# Antibody Fv substitutions against a DUF4314 domain-containing protein

Target, a DUF4314 domain-containing protein from the Parcubacteria group: MPTFLSDVPWEKLRVGQKVRSVLGNIGIITKLFMDRGEPTIEIRWEGIEHSSVIYHYWGEHIIFEEKL

Starting Fv, with VH and VL each numbered sequentially: VH: QVQLQQSGAELMKPGASVKISCKATGYTFTDYHMAWVKQRPGHGLEWIGEINPKNGAANYNEKFKGKATFTADTSSNTAYMQLSSLTSEDSAVYYCARRRKGQPSLAYWGQGTTLTVSS VL: DIQMTQTTSSLSASLGDRVTISCRASQDIVGFLNWYQQKPDGTVKLLIYYAIFLQSGVPSRFSGSGSGTDYSLTISNLEQEDIATYFCQQSFSRPPTFGGGTKLEIK

Backbone model:
Amino acid sequence: MPTFLSDVPWEKLRVGQKVRSVLGNIGIITKLFMDRGEPTIEIRWEGIEHSSVIYHYWGEHIIFEEKL
Amino acid sequence: QVQLQQSGAELMKPGASVKISCKATGYTFTDYHMAWVKQRPGHGLEWIGEINPKNGAANYNEKFKGKATFTADTSSNTAYMQLSSLTSEDSAVYYCARRRKGQPSLAYWGQGTTLTVSS
Amino acid sequence: DIQMTQTTSSLSASLGDRVTISCRASQDIVGFLNWYQQKPDGTVKLLIYYAIFLQSGVPSRFSGSGSGTDYSLTISNLEQEDIATYFCQQSFSRPPTFGGGTKLEIK
């Protein structure tokens, strides 16, 4: 069973960690920051020009590829 | 049986403020963020933002900062959106919508509240 | 903000037809795409999430497809109750944004 990004405790996330979309795209966490108190994540997707910026709690459909 | 019941239509003058309510039944109110969406003819649908009812934390679309303010009352299972300094640009139908568990897609919607701002 | 474009603003079809509604993103959104149905009375439902997954309670004649910048909603065996406006929405990056909608009419 995969670990979803939203299920990883915020304090355990680090820049450079790998993620994967449920459709198979590979991404890397490039930024972790608080936006007005809300944990926020920037992800660079391999082969994709633009990064995504999402709230941590949106990450149910993003698979965390690292061991905790 | 998730249901979101919104308050009734509002007719307001420019410069006023209005507060729209969204009463939730059929689920644990504090377990899900509540989103707010604006629909205006010719401008489609716009996500205004969302609130976590558990702690009151709100995330706003930058376009609506200073215009919209979200609150939630856990004793009545009711979310509120206040719109300030009303102009004709604020005339729209406003929806509350509960997210699908664990993602930003909006699974359950209220019936909509029509706001008319006219001089 | 990511712009979502539904170039067909209105579309007519006959009962029993297969209808495809298109949505294009201003950038690759990696399949983070939802579809909503708005009935004439204003009632809104989620149909498809993450480009291809059918929301609970939605008839199997609805399906989603696409990747990258180009996404589609297909309605097979069109029924009278499918008269509605259909909106796509990206959830790749905040703020989530909607397409302009495609109004489906039955002739």

Every structure and binding outcome here comes from prediction, and none from measurement.

## 1. VL p.Asp28Val

Should the VL p.Asp28Val candidate be expected to bind worse than the starting design, our first reference?

Result: No, predicted binding is about the same. In CDR-L1, valine rests against target Ile48 just as aspartate does, so a hydrophobic side chain brings no evident advantage. Elsewhere, VH Gly102 loses its backbone hydrogen bond with target Glu60. The reference stays.

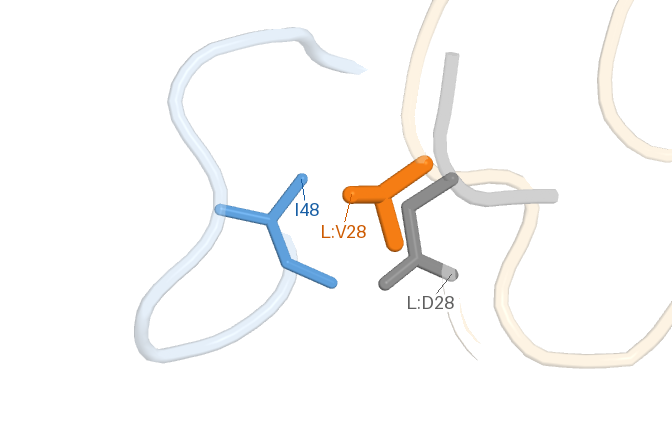
VL p.Asp28Val beside target Ile48, with the old side chain gray, the new one orange and the target blue. In every panel, a dashed line is a polar contact in that particular model; the text follows the consensus of the predictions, so the two can differ.

## 2. VL p.Phe32Leu + VL p.Arg94Tyr

Does VL p.Phe32Leu + VL p.Arg94Tyr sacrifice predicted binding strength?

Result: Yes, predicted strength falls, and the pair is dropped. In the reference, VL Phe32 in CDR-L1 lies against target Trp45 and Ile62. VL Arg94 in CDR-L3 forms a salt bridge with target Asp35 and touches target Val53, Tyr55 and Trp58. The candidate cannot be placed reliably on the target, so its contacts are unknown, and neither substitution can be blamed alone.

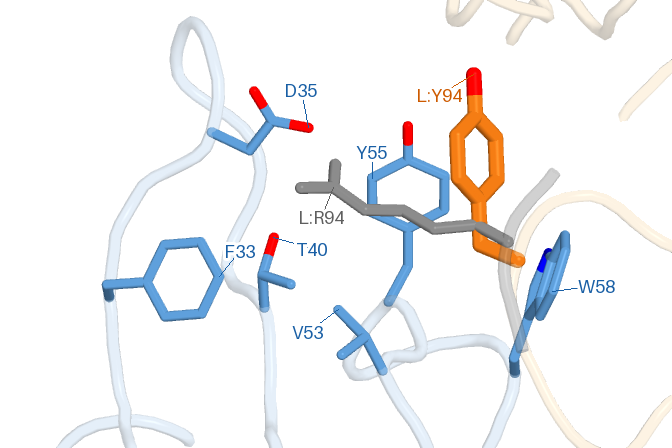
VL p.Arg94Tyr with target Asp35, Val53, Tyr55 and Trp58.

## 3. VL p.Phe32Glu + VL p.Ser93Thr

Is the predicted effect of VL p.Phe32Glu + VL p.Ser93Thr on affinity enhancing, neutral or detrimental?

Result: Detrimental in the prediction, so the reference stands. VL Glu32 hydrogen bonds to target His61 but gives up the ring's packing against target Trp45 and Ile62. VL Thr93 in CDR-L3 keeps serine's contacts with target Ser52 and the Val53 backbone. Lost hydrophobic packing is the likelier cause, although the substitutions are not tested separately.

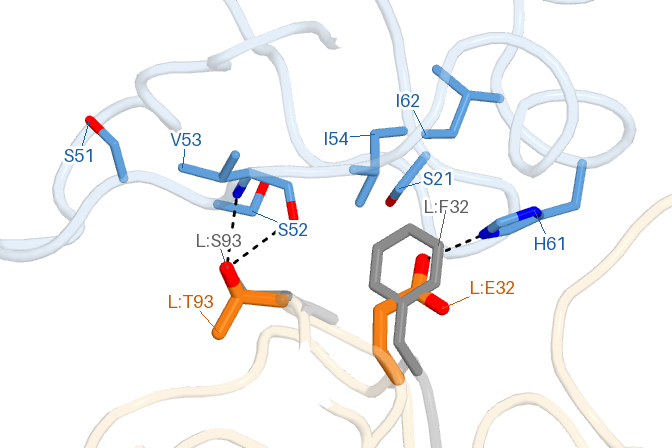
VL p.Phe32Glu + VL p.Ser93Thr with target Ser52, Val53, His61 and Ile62.

## 4. VH p.Leu106Phe

Is the VH p.Leu106Phe candidate predicted to bind worse than the reference?

Result: No, it is predicted to bind better and becomes the reference. Neither side chain at this CDR-H3 position makes lasting contact with the target. Some contacts elsewhere disappear, including the hydrogen bond from VH Glu50 to target Trp58. The contacts do not explain the gain, though the larger ring might support the loop from within.

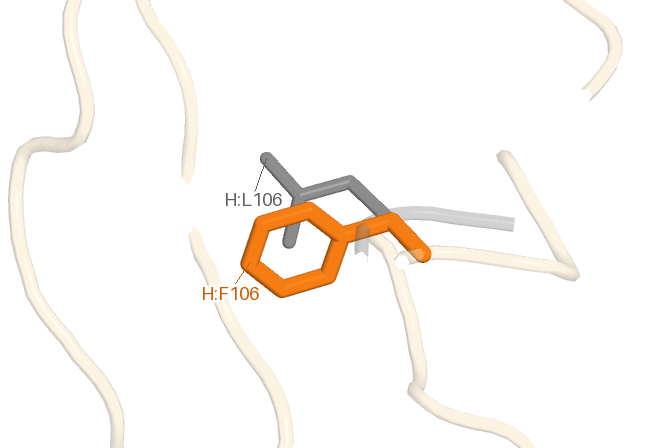
VH p.Leu106Phe, with no target residue near enough to draw.

## 5. VH p.His33Tyr + VH p.Lys101Ser

Does VH p.His33Tyr + VH p.Lys101Ser cost modelled binding strength?

Result: Yes, modelled strength drops sharply, and neither substitution is kept. VH Tyr33 in CDR-H1 retains histidine's packing against target Tyr57. In CDR-H3, replacing VH Lys101 trades a salt bridge with target Asp7 for a hydrogen bond to target Glu60. VH Arg100 gains a salt bridge with that glutamate, while VH Pro104 leaves target His61. This pair alone cannot show which substitution does the harm.

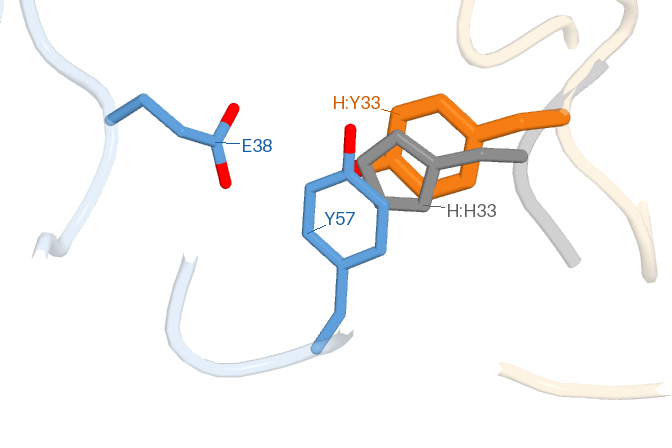
VH p.His33Tyr with target Glu38 and Tyr57.

## 6. VH p.His33Tyr

How is VH p.His33Tyr alone predicted to affect affinity: is it enhancing, neutral or detrimental?

Result: Strongly detrimental to predicted affinity, and it is discarded. This substitution therefore suffices for a large loss even with VH Lys101 intact. Tyrosine still meets target Tyr57, and VH Pro104 again leaves target His61, while VL Phe53 leaves target Val22. The larger ring may disturb how the other loops sit.

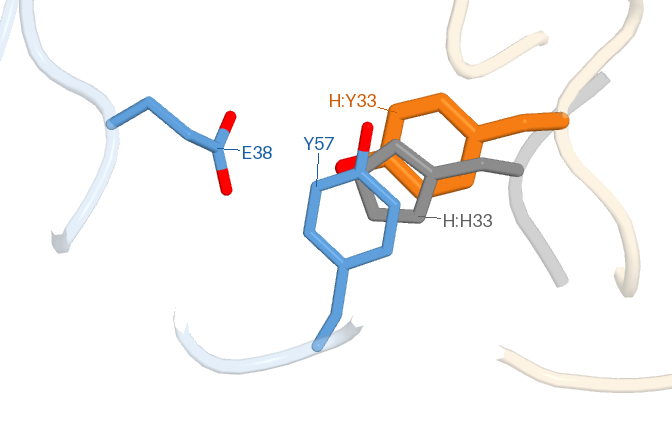
VH p.His33Tyr beside target Glu38 and Tyr57.

## 7. VL p.Asp28Tyr

Should we expect the VL p.Asp28Tyr candidate to bind worse than the reference?

Result: No, expected binding is about the same, and the reference is unchanged. Tyrosine keeps the contact with target Ile48. The binder shifts, moving VH His33 from target Tyr57 to Tyr55 and bringing VH Asn55 and Ala57 against target Arg36. The contacts gained and lost appear to balance.

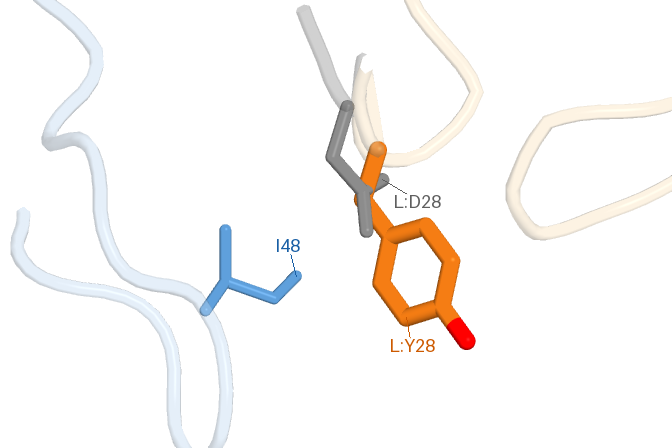
VL p.Asp28Tyr beside target Ile48.

## 8. VH p.Gly102Arg + VL p.Ser93Arg

Does VH p.Gly102Arg + VL p.Ser93Arg give up computed binding strength?

Result: No, computed strength improves, and both substitutions join the reference. In CDR-H3, VH Gly102 offers a backbone hydrogen bond to target Glu60, whereas arginine lies against that residue and forms a salt bridge with target Asp7. At VL position 93, the hydrogen bond moves from the backbone of target Val53 to that of Ser51.

The binder also repositions, so that VH His33 meets target Tyr55, VH Asn52 bonds to target Glu38 and VH Asn55 bonds to the target Arg36 backbone. A positive charge plausibly suits the acidic neighbors of VH position 102, but neither arginine can take sole credit.

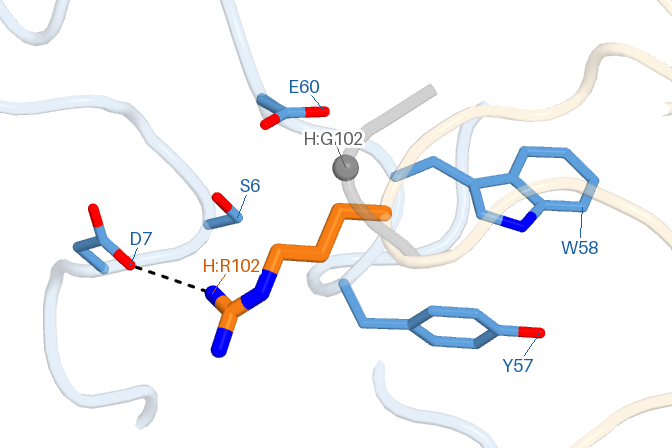
VH p.Gly102Arg with target Asp7, Tyr57, Trp58 and Glu60, the old binder overlaid on the new pose.

## 9. VL p.Asp28Leu

Would you class VL p.Asp28Leu as enhancing, neutral or detrimental for modelled affinity?

Result: Strongly detrimental in the model, so aspartate stays. Leucine still touches target Ile48, but VH Gln103 and VL Tyr50 lose hydrogen bonds to the backbones of target Glu60 and Val22, respectively. Valine and tyrosine are neutral here in earlier references, so neither hydrophobicity nor lost charge alone explains this. The shifted pose may be less tolerant.

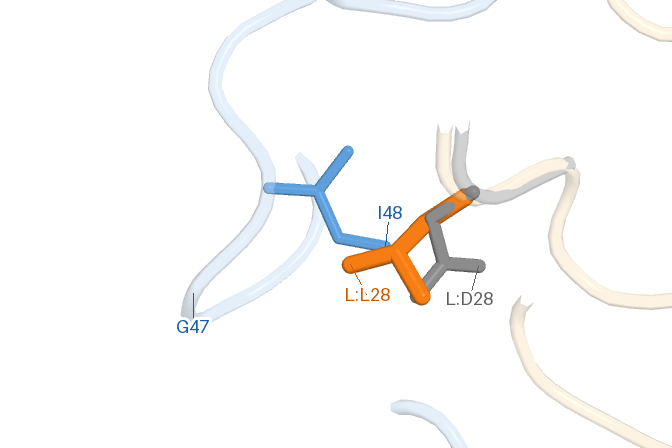
VL p.Asp28Leu with target Gly47 and Ile48.

## 10. VH p.Asn52Thr

Is the VH p.Asn52Thr candidate expected to bind less well than the reference?

Result: Yes, predicted binding is worse, and asparagine is retained. VH Asn52 in CDR-H2 hydrogen bonds to target Glu38, which threonine only grazes. Threonine can also donate a hydrogen bond, but its shorter, branched side chain probably cannot reach this carboxylate as the amide does.

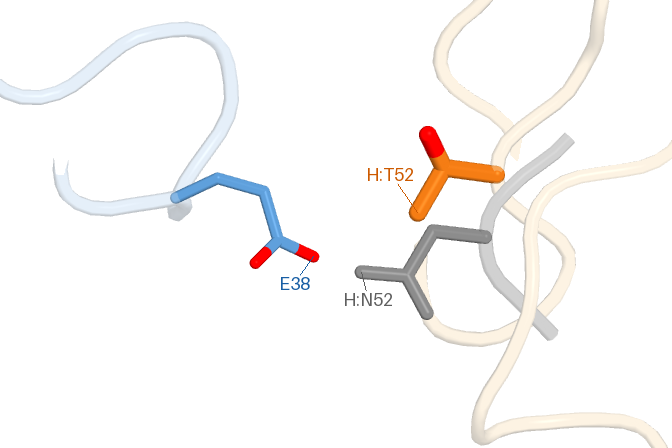
VH p.Asn52Thr beside target Glu38.

## 11. VH p.Pro104Ala + VL p.Phe32Ile

Is predicted binding strength sacrificed by VH p.Pro104Ala + VL p.Phe32Ile?

Result: Yes, the predicted loss is large, and the reference holds. VH Ala104 in CDR-H3 keeps proline's contact with target Trp58. VL Ile32, however, loses target Trp45 and only brushes target Ile62. The CDR-H2 hydrogen bonds from VH Asn52 and Asn55 also disappear. A branched aliphatic group may be a poor replacement for the flat ring, though losing proline's rigidity could contribute.

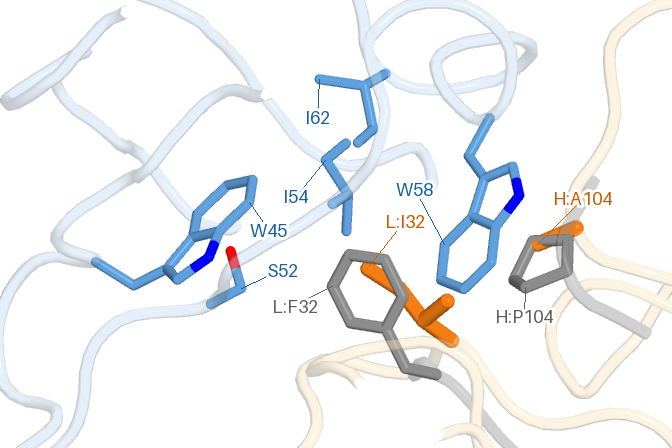
VH p.Pro104Ala + VL p.Phe32Ile with target Trp45, Ile54, Trp58 and Ile62.

## 12. VH p.Ala57Glu + VL p.Phe53Thr

For computed affinity, is VH p.Ala57Glu + VL p.Phe53Thr enhancing, neutral or detrimental?

Result: Severely detrimental as computed, and the pair is set aside. In the reference, VH Ala57 in CDR-H2 sits against target Arg36, and VL Phe53 in CDR-L2 covers target Val22 and His61. Glutamate might seem a natural partner for arginine, but it needs more room than alanine, while threonine offers less surface than phenylalanine. With no dependable pose for the candidate, either explanation remains conjecture.

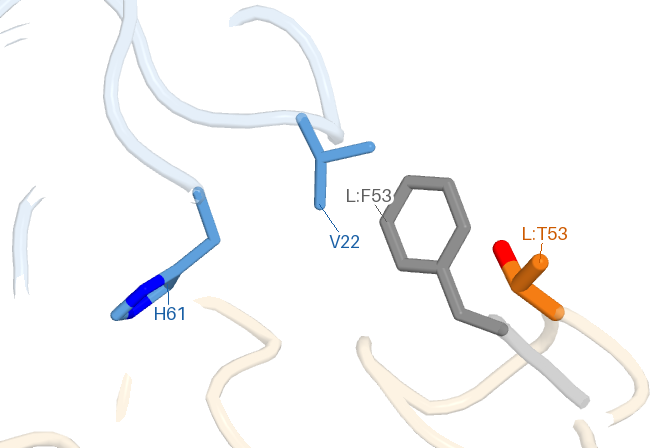
VL p.Phe53Thr with target Val22 and His61.

## 13. VH p.His33Leu + VH p.Pro104Trp + VL p.Phe32Leu

Should VH p.His33Leu + VH p.Pro104Trp + VL p.Phe32Leu give worse predicted binding than the reference?

Result: Yes, predicted binding is far worse, and nothing carries forward. The original residues all provide packing: VH His33 against target Tyr55, VH Pro104 against target Trp58, and VL Phe32 against target Trp45 and Ile62. Reshaping them together may spoil the fit to these aromatic residues, but the candidate's placement is too uncertain to tell.

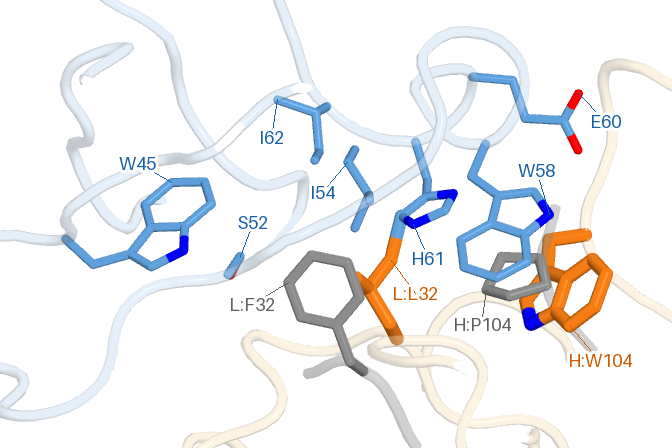
VH p.Pro104Trp + VL p.Phe32Leu with target Trp45, Trp58, His61 and Ile62.

## 14. VH p.Ala58Thr + VH p.Arg100Gly + VL p.Arg94Asp

Does VH p.Ala58Thr + VH p.Arg100Gly + VL p.Arg94Asp sacrifice modelled binding strength?

Result: No, modelled strength improves, making this the reference. In CDR-H2, VH Ala58 scarcely reaches target Arg36, whereas Thr58 bonds to it through its own backbone. In CDR-H3, VH Gly100 makes a backbone hydrogen bond to target Trp58, and the salt bridge with target Glu60 passes from VH Arg100 to Arg102. VH His33 also gains a hydrogen bond to target Glu38.

VL Asp94 has no persistent target contact. It forfeits arginine's salt bridge with target Asp35 but removes a positive charge close to target Arg36. Reduced repulsion and a better backbone fit may both help, although their shares cannot be separated.

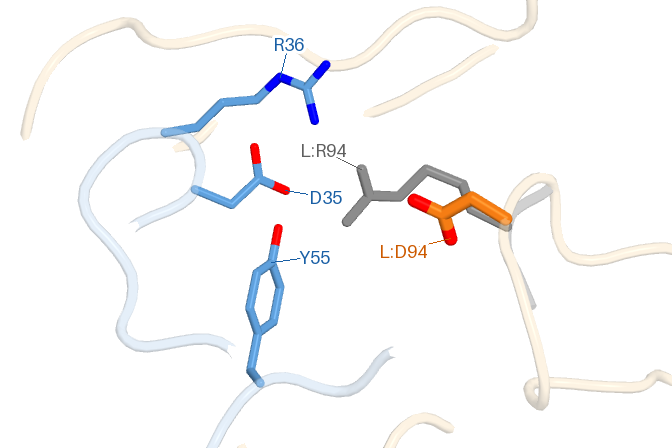
VL p.Arg94Asp with target Asp35, Arg36 and Tyr55.

## 15. VH p.Asn52Tyr + VH p.Arg102Ile + VL p.Ile52Tyr

Which describes the predicted effect of VH p.Asn52Tyr + VH p.Arg102Ile + VL p.Ile52Tyr on affinity: enhancing, neutral or detrimental?

Result: Detrimental, by a wide predicted margin, so the reference remains. VH Tyr52 still bonds to target Glu38, though VH His33 no longer does. VL Tyr52 in CDR-L2 preserves the contact with target Leu23. VH Ile102 touches target Glu60 but lacks arginine's salt bridge and backbone hydrogen bond. Losing that polar pairing is a plausible cause, though it is not isolated.

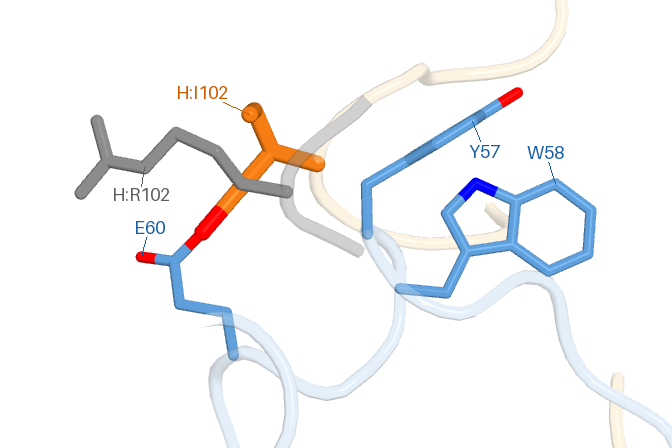
VH p.Arg102Ile with target Tyr57, Trp58 and Glu60.

## 16. VH p.Pro104Glu + VL p.Tyr50Leu + VL p.Phe53Tyr

Is the candidate with VH p.Pro104Glu + VL p.Tyr50Leu + VL p.Phe53Tyr expected to bind worse than the reference?

Result: Yes, it is expected to bind far worse and is not kept. In CDR-L2, VL Leu50 still touches target His61 but loses tyrosine's contact with target Val22 and its hydrogen bond to the target Trp58 backbone. VL Tyr53 packs much as phenylalanine does. VH Glu104 stays against target Trp58, placing a flexible, charged group where proline sat. Either VL Leu50 or VH Glu104 could reasonably account for the decline.

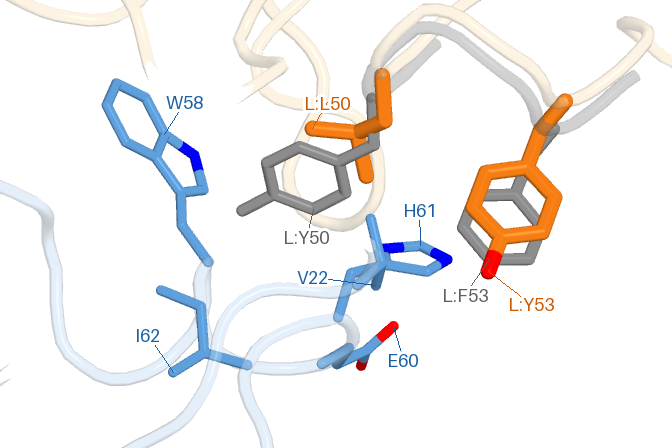
VL p.Tyr50Leu + VL p.Phe53Tyr with target Val22, Trp58 and His61.

## 17. VH p.Arg99Tyr + VL p.Tyr50Asp

Does VH p.Arg99Tyr + VL p.Tyr50Asp come at a cost in predicted binding strength?

Result: Yes, predicted strength declines, and the reference is kept. VH Tyr99 in CDR-H3 preserves the packing against target Trp58. VL Asp50 hydrogen bonds to target His61 but loses the ring's packing and the bond to the target Trp58 backbone. Like leucine, aspartate here suggests that tyrosine's reach and surface matter, although both come with other substitutions.

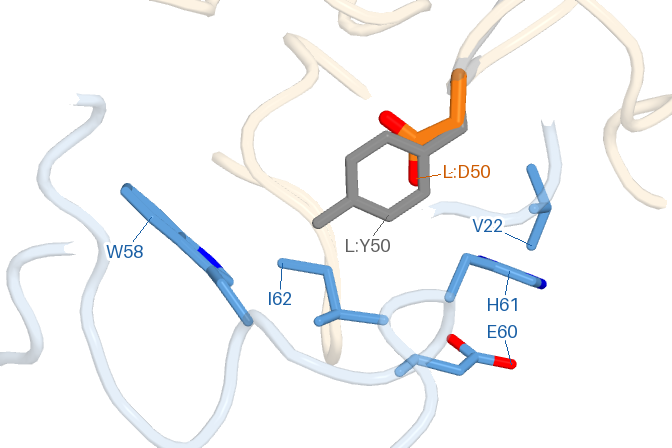
VL p.Tyr50Asp with target Val22, Trp58 and His61.

## What this target wants from a binder

Candidate 14 is the overall best, with far better predicted binding than the start and a confidently modelled interface. It carries VH p.Ala58Thr + VH p.Arg100Gly + VH p.Gly102Arg + VH p.Leu106Phe + VL p.Ser93Arg + VL p.Arg94Asp.

Final sequence: VH: QVQLQQSGAELMKPGASVKISCKATGYTFTDYHMAWVKQRPGHGLEWIGEINPKNGATNYNEKFKGKATFTADTSSNTAYMQLSSLTSEDSAVYYCARRGKRQPSFAYWGQGTTLTVSS VL: DIQMTQTTSSLSASLGDRVTISCRASQDIVGFLNWYQQKPDGTVKLLIYYAIFLQSGVPSRFSGSGSGTDYSLTISNLEQEDIATYFCQQSFRDPPTFGGGTKLEIK

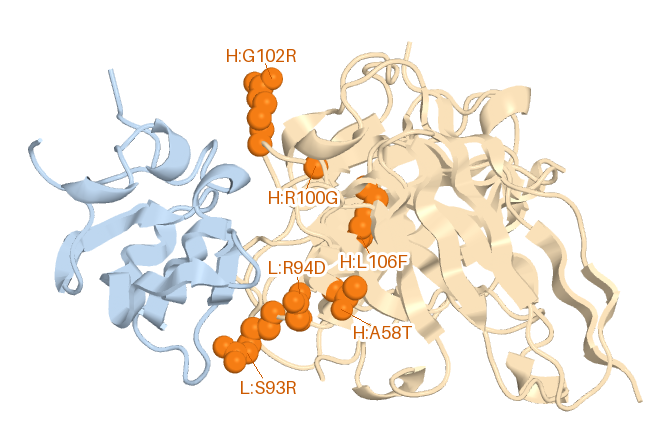
The whole final complex, with the target pale blue, the binder pale orange and side chains that differ from the start as orange spheres.

In VL, the predictions favor keeping aromatic rings on the target's hydrophobic surface: VL Phe32 and Phe92 at target Trp45, and VL Tyr50 and Phe53 at target Val22 and His61. Every candidate that removes the ring at VL position 32, 50 or 53 fares worse, always alongside other substitutions.

In VH, they favor polar groups of suitable reach, with VH His33 and Asn52 bonding to target Glu38, and CDR-H2 gathered around target Arg36. The preferred CDR-H3 sets VH Gly100 and Pro104 against target Trp58 and a positive VH Arg102 against target Glu60. VH Phe106 gives the only gain traceable to a single substitution, despite having no lasting target contact.

The predictions argue against tyrosine at VH position 33, threonine at VH position 52 and, more tentatively, a positive charge at VL position 94 near target Arg36. They also favor leaving VL Asp28 alone, since the more hydrophobic replacements tried beside target Ile48 are neutral at best.